# Reshaping a minibinder for a Phenylobacterium FxLYD protein

The binder covers a patch of strands and adjoining loops, where aromatic and aliphatic side chains lie among polar and charged ones. This surface belongs to the FxLYD domain-containing protein of Phenylobacterium sp.

Target sequence: MIELIFAAALANSIAAPPGIWARARWGAMRPNIELEIENRSTVKAWLVDVTCKAYDARGAVVAVSTSNVAELEPGERTKTWAVADGRATAVRFACNVDVNDWRRPD

Starting 73-residue minibinder: DDDDDDDDSEMEKMIQKLLKMLYKLKQEFQEKFFENEEGGDGDDDFIIIINFINRTLDYLIIILKKLLKYLNQ

Computed backbone of the complex, before any changes:
């Protein structure tokens, strides 16, 4: 139980739905987060959102940041940033990727 | 890309177009800001302006997403 809590407090993470590959790391300006997102599915992804929470050493959320990617074609990879409102001392982040629409015909 | 407001489907298309425009604007702004690391080091006035713009764009996106969710039920 205690070991699980410590592991969660130490690990940066990004979760993405099936078909999306994502990687996240601290940006040059904390608590901003640098992101790479790739559509590894065979269908277009529309209105892709990334929401990140940044935590201090006590585990409190000290910043919330978002990134919004308008569209990703199958196989397309893009670099983007989740930009926080202000500066805070943060030691860990956790992000979640959501695709609002798949296969939207134009 | 017909812009017809006869029903909820046409309103949904309009909101989705506006959301795409806001997403692209936010992406271009953030890319310009962070590509050269201009916001990363020590210019607090510039950071304040960047944060204000991002906050405004996020607010507009949230409103439109809520409206889109309402129209999709």
């Amino acid at each position: 139980m205690i070991e699980l809590i410590f592991a969660a407090a130490l690990a940066n993470s990004i979760a993405a739905p099936p078909g999306i590959w994502a990687r996240a790391r601290w940006g040059a300006m904390r608590p901003n987060i640098e992101l790479e997102i790739e559509n590894r599915s065979t269908v277009k992804a529309w209105l892709v959102d990334v929401t990140c929470k940044a935590y201090d050493a006590r585990g409190a959320v000290v910043a919330v940041s978002t990134s919004n990617v308008a569209e990703l074609e199958p196989g397309e990879r893009t670099k983007t940033w989740a930009v926080a409102d202000g500066r805070a001392t943060a030691v860990r982040f956790a992000c979640n990727v959501d695709v609002n629409d798949w296969r939207r015909p134009d | 890309d017909d812009d017809d407001d006869d029903d909820d489907s046409e309103m949904e298309k309009m909101i989705q177009k506006l959301l795409k425009m806001l997403y692209k604007l936010k992406q271009e702004f953030q890319e310009k800001f962070f590509e050269n690391e201009e916001g990363g080091d020590g210019d607090d006035d510039f950071i304040i302006i960047i944060n204000f713009i991002n906050r405004t764009l996020d607010y507009l996106i949230i409103i439109l997403k809520k409206l889109l969710k309402y129209l999709n039920q």

Every structure here is predicted, and every change in binding is a computational model's judgment rather than a measurement. Each mutant carries two binder mutations and is compared with the baseline, the best design so far. Mutations carry forward only where stated.

## F33->M and Y70->F

What happens with F33->M in helix 1 and Y70->F in helix 2?

The mutant scores level with the baseline. Flexible M33 reaches the target's V83, where F33 had no stable partner, but brings no evident gain. Binder position 70 makes no lasting contact either way.

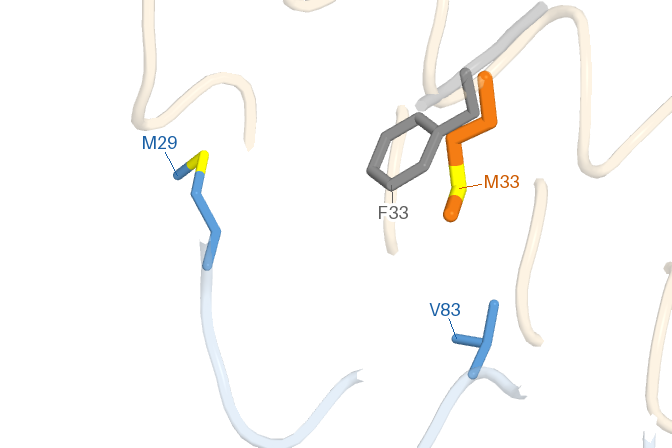
F33->M near target M29 and V83, with the old side chain gray, the new one orange and target residues blue. Here and below, any dashes link polar atoms that lie close in one sampled model; the text follows the consensus of the predictions, so the two can differ.

## Y23->I and F34->H

How does helix 1 respond to Y23->I and F34->H?

The mutant is predicted to bind worse. Y23 lies against target L47, D49, N68, V69 and A70 and hydrogen-bonds to D49; isoleucine, shorter and without a hydroxyl, loses L47 and D49. H34 adds a hydrogen bond to target W81 but gives up N32 and V83. Either loss could matter.

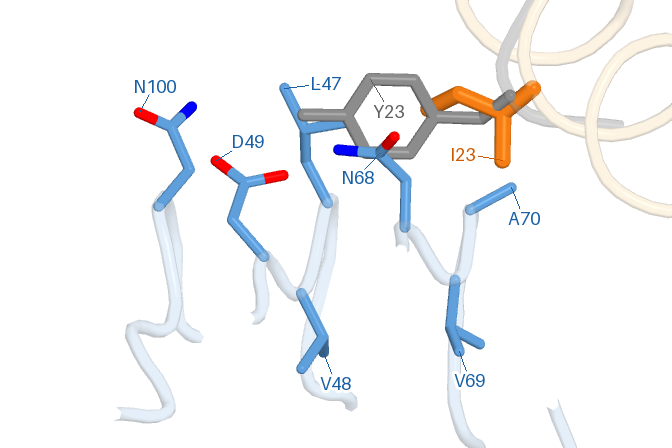
Y23->I with target L47, D49, N68, V69 and A70.

## K26->P and N51->S

What follows from K26->P in helix 1 and N51->S in helix 2?

This pair scores far below the baseline, and the binder cannot be placed reliably. K26 normally hydrogen-bonds to target T66 and N68, while N51 rests on target D85. Proline may distort the helix, though its effect is not isolated.

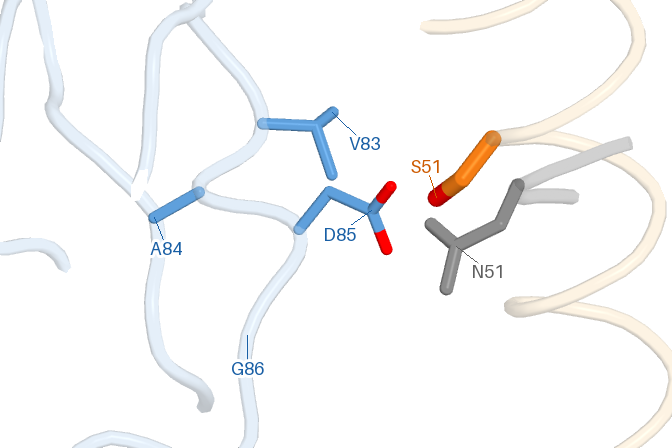
N51->S near target V83, A84, D85 and G86.

## Q27->S and F34->L

How do the smaller side chains of Q27->S and F34->L fare in helix 1?

Together they are predicted to be harmful. Q27 lies along target N68 and V69 and bonds to the A70 backbone, whereas serine holds no stable contact here. L34 keeps target N32 and W81 but misses V83.

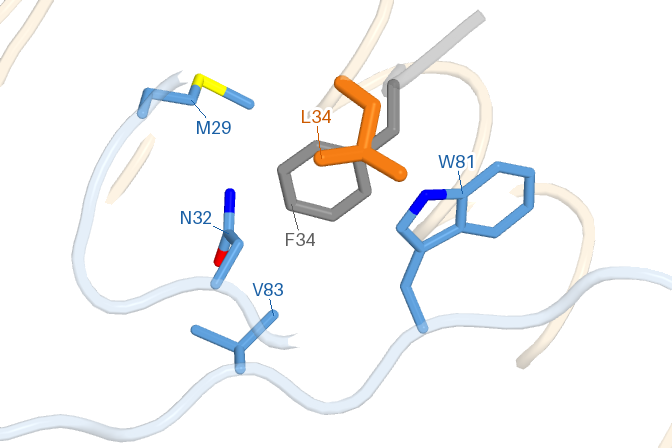
F34->L with target N32, W81 and V83.

## G40->I and I47->D

What do G40->I in the loop and I47->D in helix 2 do?

They are predicted to be harmless. Both original residues only graze the target. I40 finds no steady partner, while binder D47 forms a salt bridge with target R87, perhaps too exposed to water to add much.

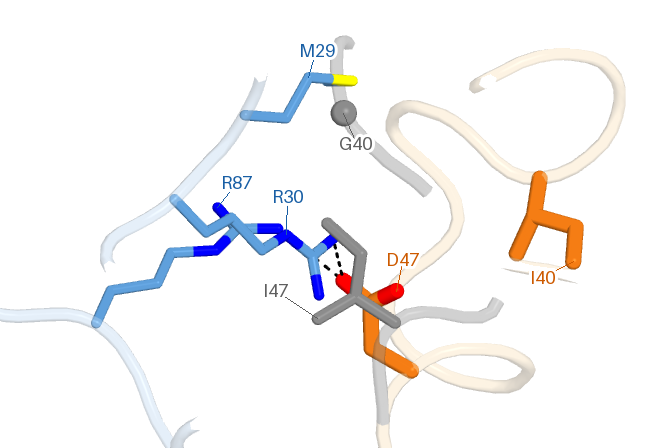
I47->D and G40->I near target M29, R30 and R87.

## L19->M and Y23->W

How do L19->M and Y23->W affect helix 1?

Predicted binding is much worse, with no dependable pose. Both original residues touch target L47. Tryptophan is bulkier than tyrosine and lacks its hydroxyl for bonding to target D49, so aromatic character alone may not suffice. M19 could also contribute.

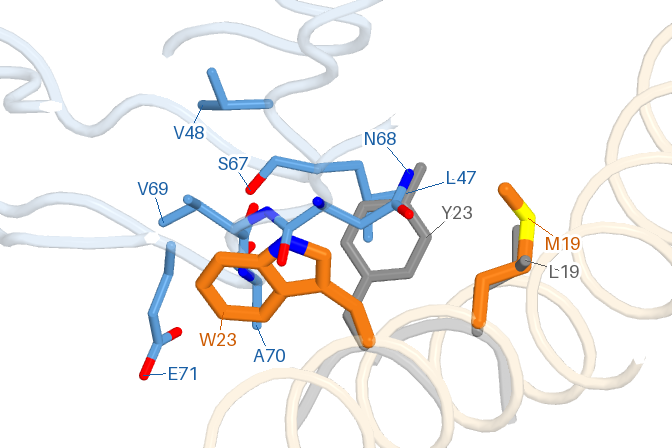
Y23->W and L19->M laid onto the baseline pose, near target L47, N68 and A70.

## M21->E and Q30->N

What comes of M21->E and Q30->N, both in helix 1?

The mutant scores above the baseline and replaces it. Binder position 21 has no stable contact before or after. Q30 rested on target V83, while the shorter N30 only brushes W81 and V83. Binder R55 gains a hydrogen bond to the V83 backbone, and binder K26 loses one to target T66. These shifts do not clearly explain the gain.

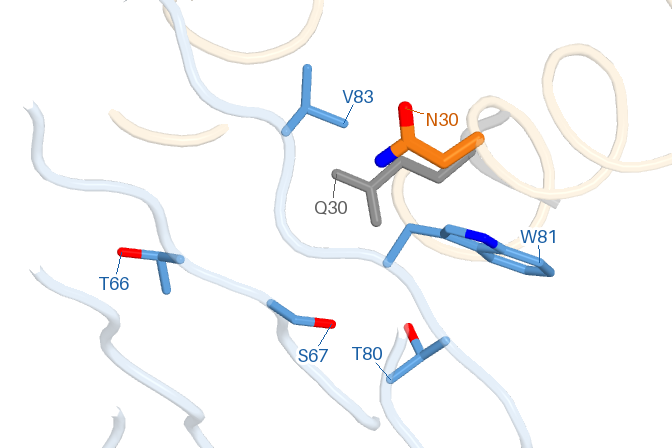
Q30->N with target T66, W81 and V83.

## L19->Y and E35->I

Where do L19->Y and E35->I in helix 1 leave the design?

It scores far below the new baseline, and its placement becomes uncertain. L19 sat against target L47, and E35 against target W81. Tyrosine may crowd the first site, or branched isoleucine may fit the second poorly.

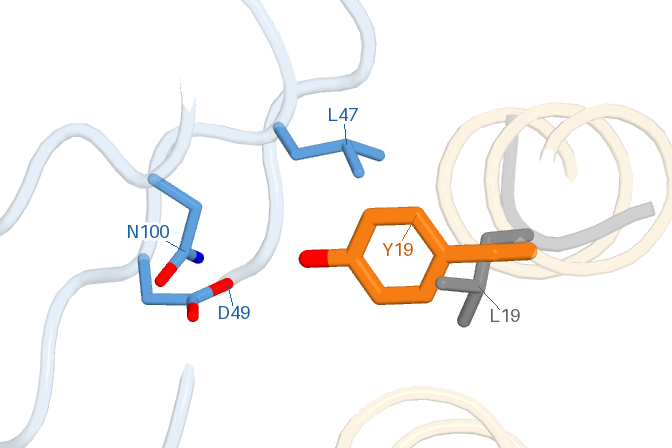
L19->Y overlaid on the baseline pose, beside target L47, D49 and N100.

## D41->S and N54->D

What results from D41->S in the loop and N54->D in helix 2?

The pair is predicted to be very harmful. Contacts offer little explanation: binder position 41 still has no steady partner, and D54 touches target V83 as N54 did. One possibility is the cost of holding a charge against that nonpolar side chain.

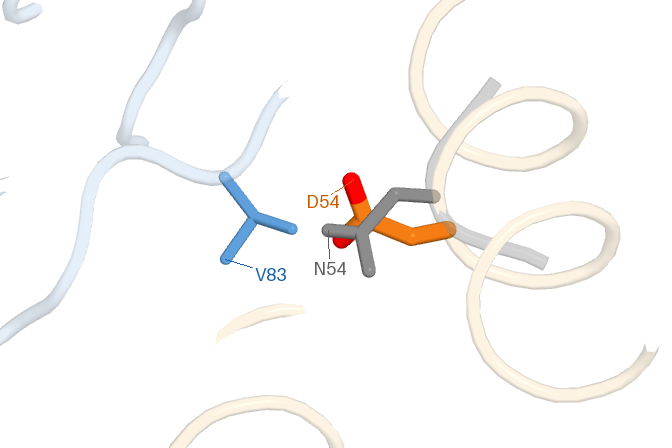
N54->D beside target V83.

## Q16->E and N51->K

What do the added charges of Q16->E in helix 1 and N51->K in helix 2 bring?

Predicted binding is about unchanged. E16 settles against target W46, which Q16 only grazed, and pairs with R103. K51 keeps target D85 and bonds to the A84 and G86 backbones. Binder R55, however, loses target V83 and D85, possibly offsetting these gains.

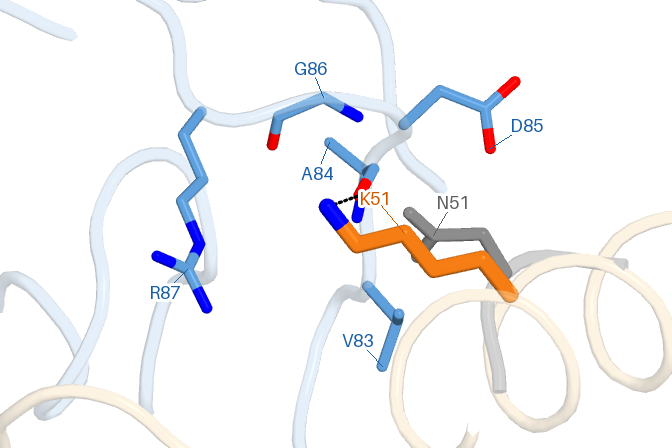
N51->K with target A84, D85 and G86.

## Q16->E and N30->Q

What if Q16->E instead accompanies the helix 1 reversal N30->Q?

This mutant scores below the baseline. E16 again engages target W46 and R103. Q30 returns to target V83, and binder R55 loses its backbone bond there. Since E16 was tolerated in the previous mutant, the result hints that binder position 30 favors asparagine.

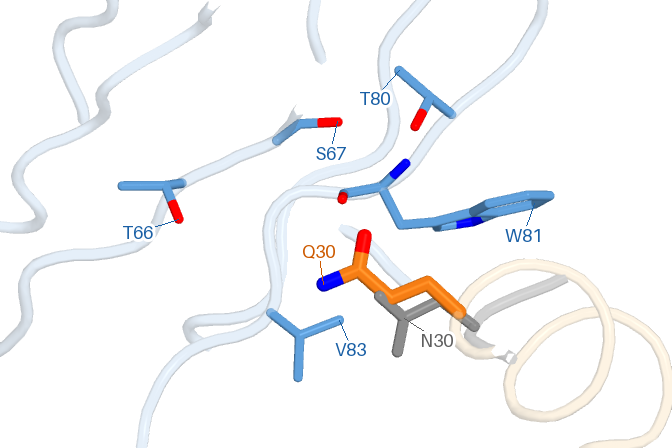
N30->Q with target T66, W81 and V83.

## Q27->E and I50->Y

How does Q27->E in helix 1 combine with I50->Y in helix 2?

The mutant is predicted to bind far worse. Glutamate cannot donate glutamine's hydrogen bond to the target A70 backbone and only skims the site. The larger Y50 packs against target V83, possibly displacing binder N54 and R55, which both lose contact with it.

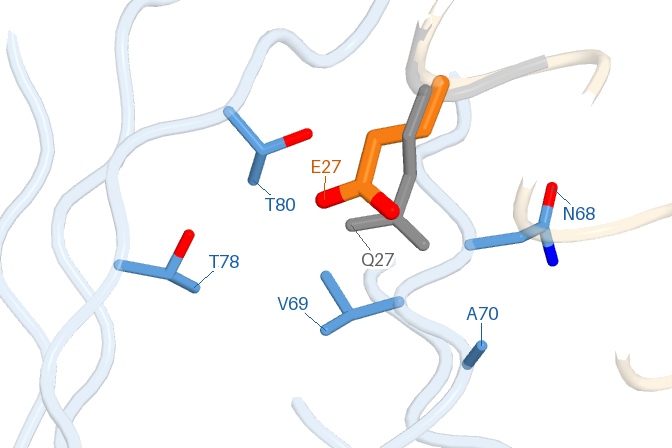
Q27->E near target N68, V69, A70 and T80.

## K20->I and K24->R

What is the effect of K20->I and K24->R in helix 1?

They are predicted to be helpful, and both join the baseline. I20 trades lysine's salt bridge with target E71 for nonpolar packing on W46 and L47. R24 leaves target A70 and takes over the E71 bridge. The pair thus appears to add hydrophobic contact while preserving the charge pairing.

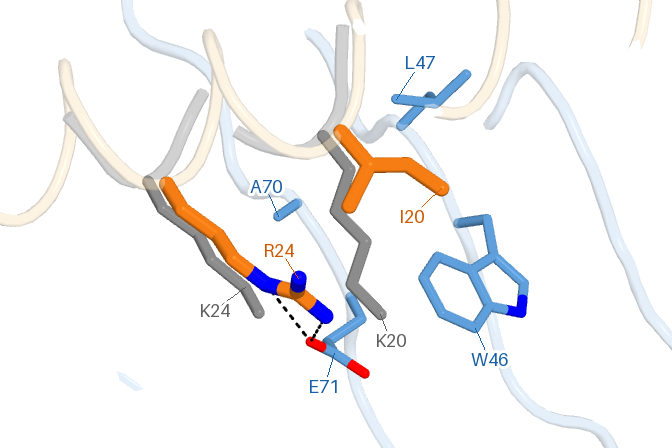
K20->I and K24->R with target W46, L47, A70 and E71.

## I47->Q and N54->V

How does helix 2 take I47->Q and N54->V?

The result scores far below the updated baseline. Binder I47 had rested on target M29, and N54 on target V83; neither replacement keeps a stable contact. Salt bridges from binder D44 and R55 to target R87 and D85 also vanish, suggesting that helix 2 loosens.

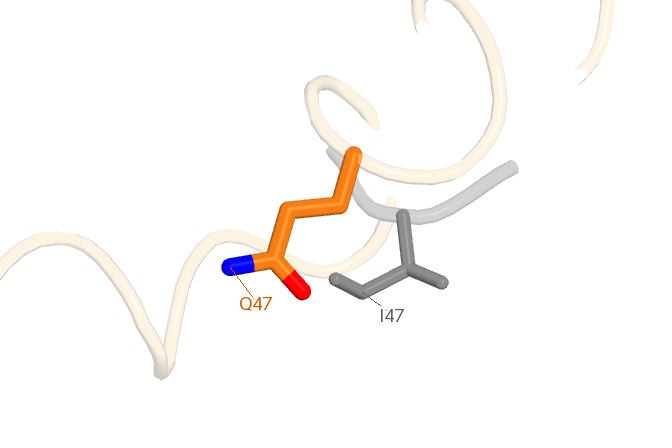
I47->Q, with the old binder laid onto the new pose and no target residue near enough to draw.

## Y23->D and Q27->N

What happens when Y23->D and Q27->N shorten two helix 1 side chains?

Predicted binding falls sharply, and no reliable pose emerges. Both original residues covered target N68, V69 and A70. Aspartate removes the ring and may repel target D49, while asparagine may fall short of the A70 backbone.

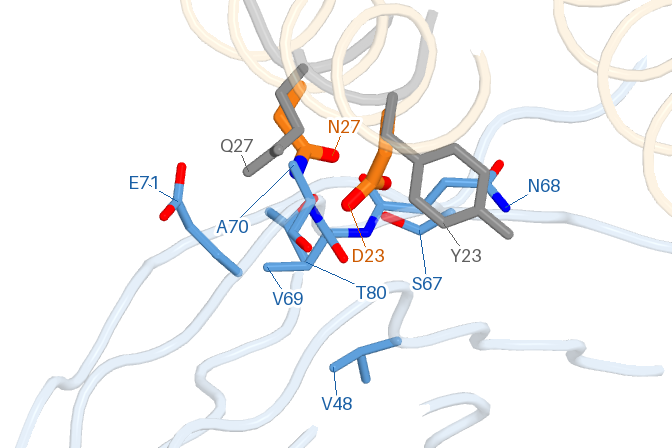
Y23->D and Q27->N placed on the baseline pose, near target N68, V69 and A70.

## K26->S and I47->Q

What about K26->S in helix 1 with I47->Q in helix 2?

The combination is predicted to be strongly harmful. Serine loses lysine's hydrogen bonds to target T66 and N68. Binder Q47 again loses target M29, and binder D44 again parts from target R87. Neither mutation is tested alone, so both may contribute.

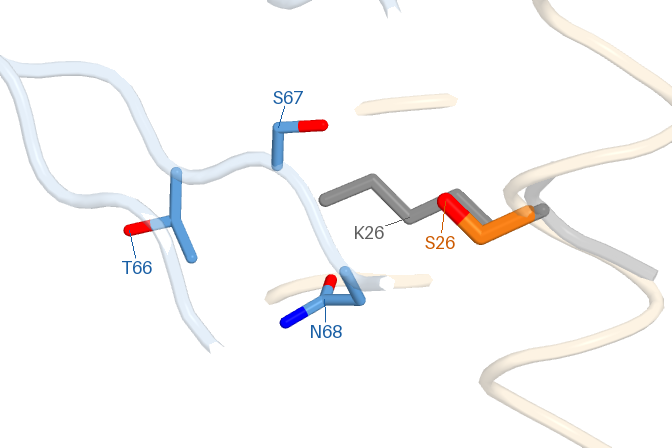
K26->S beside target T66, S67 and N68.

## Q27->S and E37->D

How do Q27->S in helix 1 and E37->D in the loop compare with the baseline?

They score about the same. Serine exchanges the bond to the target A70 backbone for one to the N68 backbone, which may compensate. The earlier S27 mutant lacked this bond and also carried L34. The shorter D37 only grazes target A28, where E37 packed.

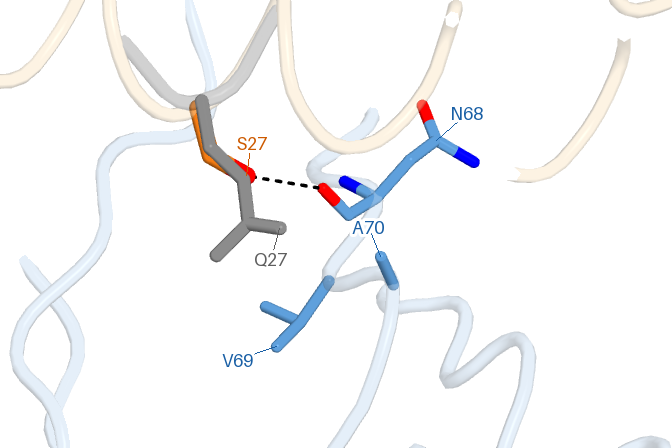
Q27->S beside target N68, V69 and A70.

## The design with K20->I, M21->E, K24->R and Q30->N

The best design carries these four helix 1 mutations. It scores far above the start and has a confidently predicted interface.

Final sequence: DDDDDDDDSEMEKMIQKLLIELYRLKQEFNEKFFENEEGGDGDDDFIIIINFINRTLDYLIIILKKLLKYLNQ

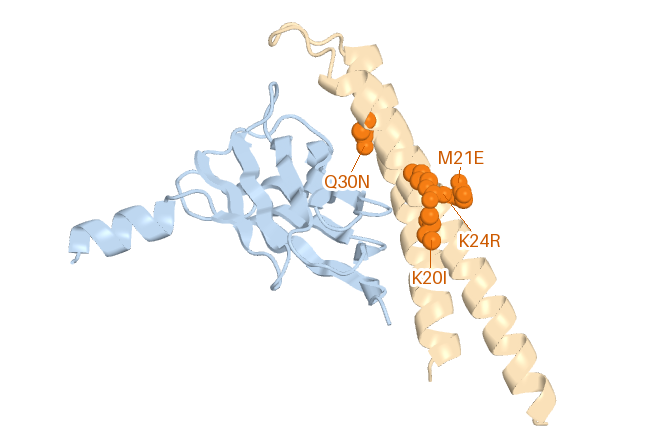
The final complex, with the target pale blue, the binder pale orange and side chains changed from the start as orange spheres.

## What this target wants from a binder

Because the mutations come in pairs, preferences at single positions are inferences. On helix 1, the predictions favor aliphatic L19 and I20 at the target's W46/L47 patch, tyrosine at 23 reaching target D49, and R24 opposite target E71. They also favor long K26 for bonding to target T66 and N68, a hydrogen-bond donor at 27 that reaches the target backbone, asparagine at 30, and F34 across target W81 and V83.

On helix 2, they favor neutral N54 against target V83, and a residue at 47 that engages the target, whether isoleucine on M29 or aspartate with R87.

The predictions argue against proline within helix 1, replacing binder L19 or Y23, glutamine at binder position 47, and negative charge at binder positions 27 or 54. Extra contacts alone do not guarantee better predicted binding, particularly when existing ones are lost.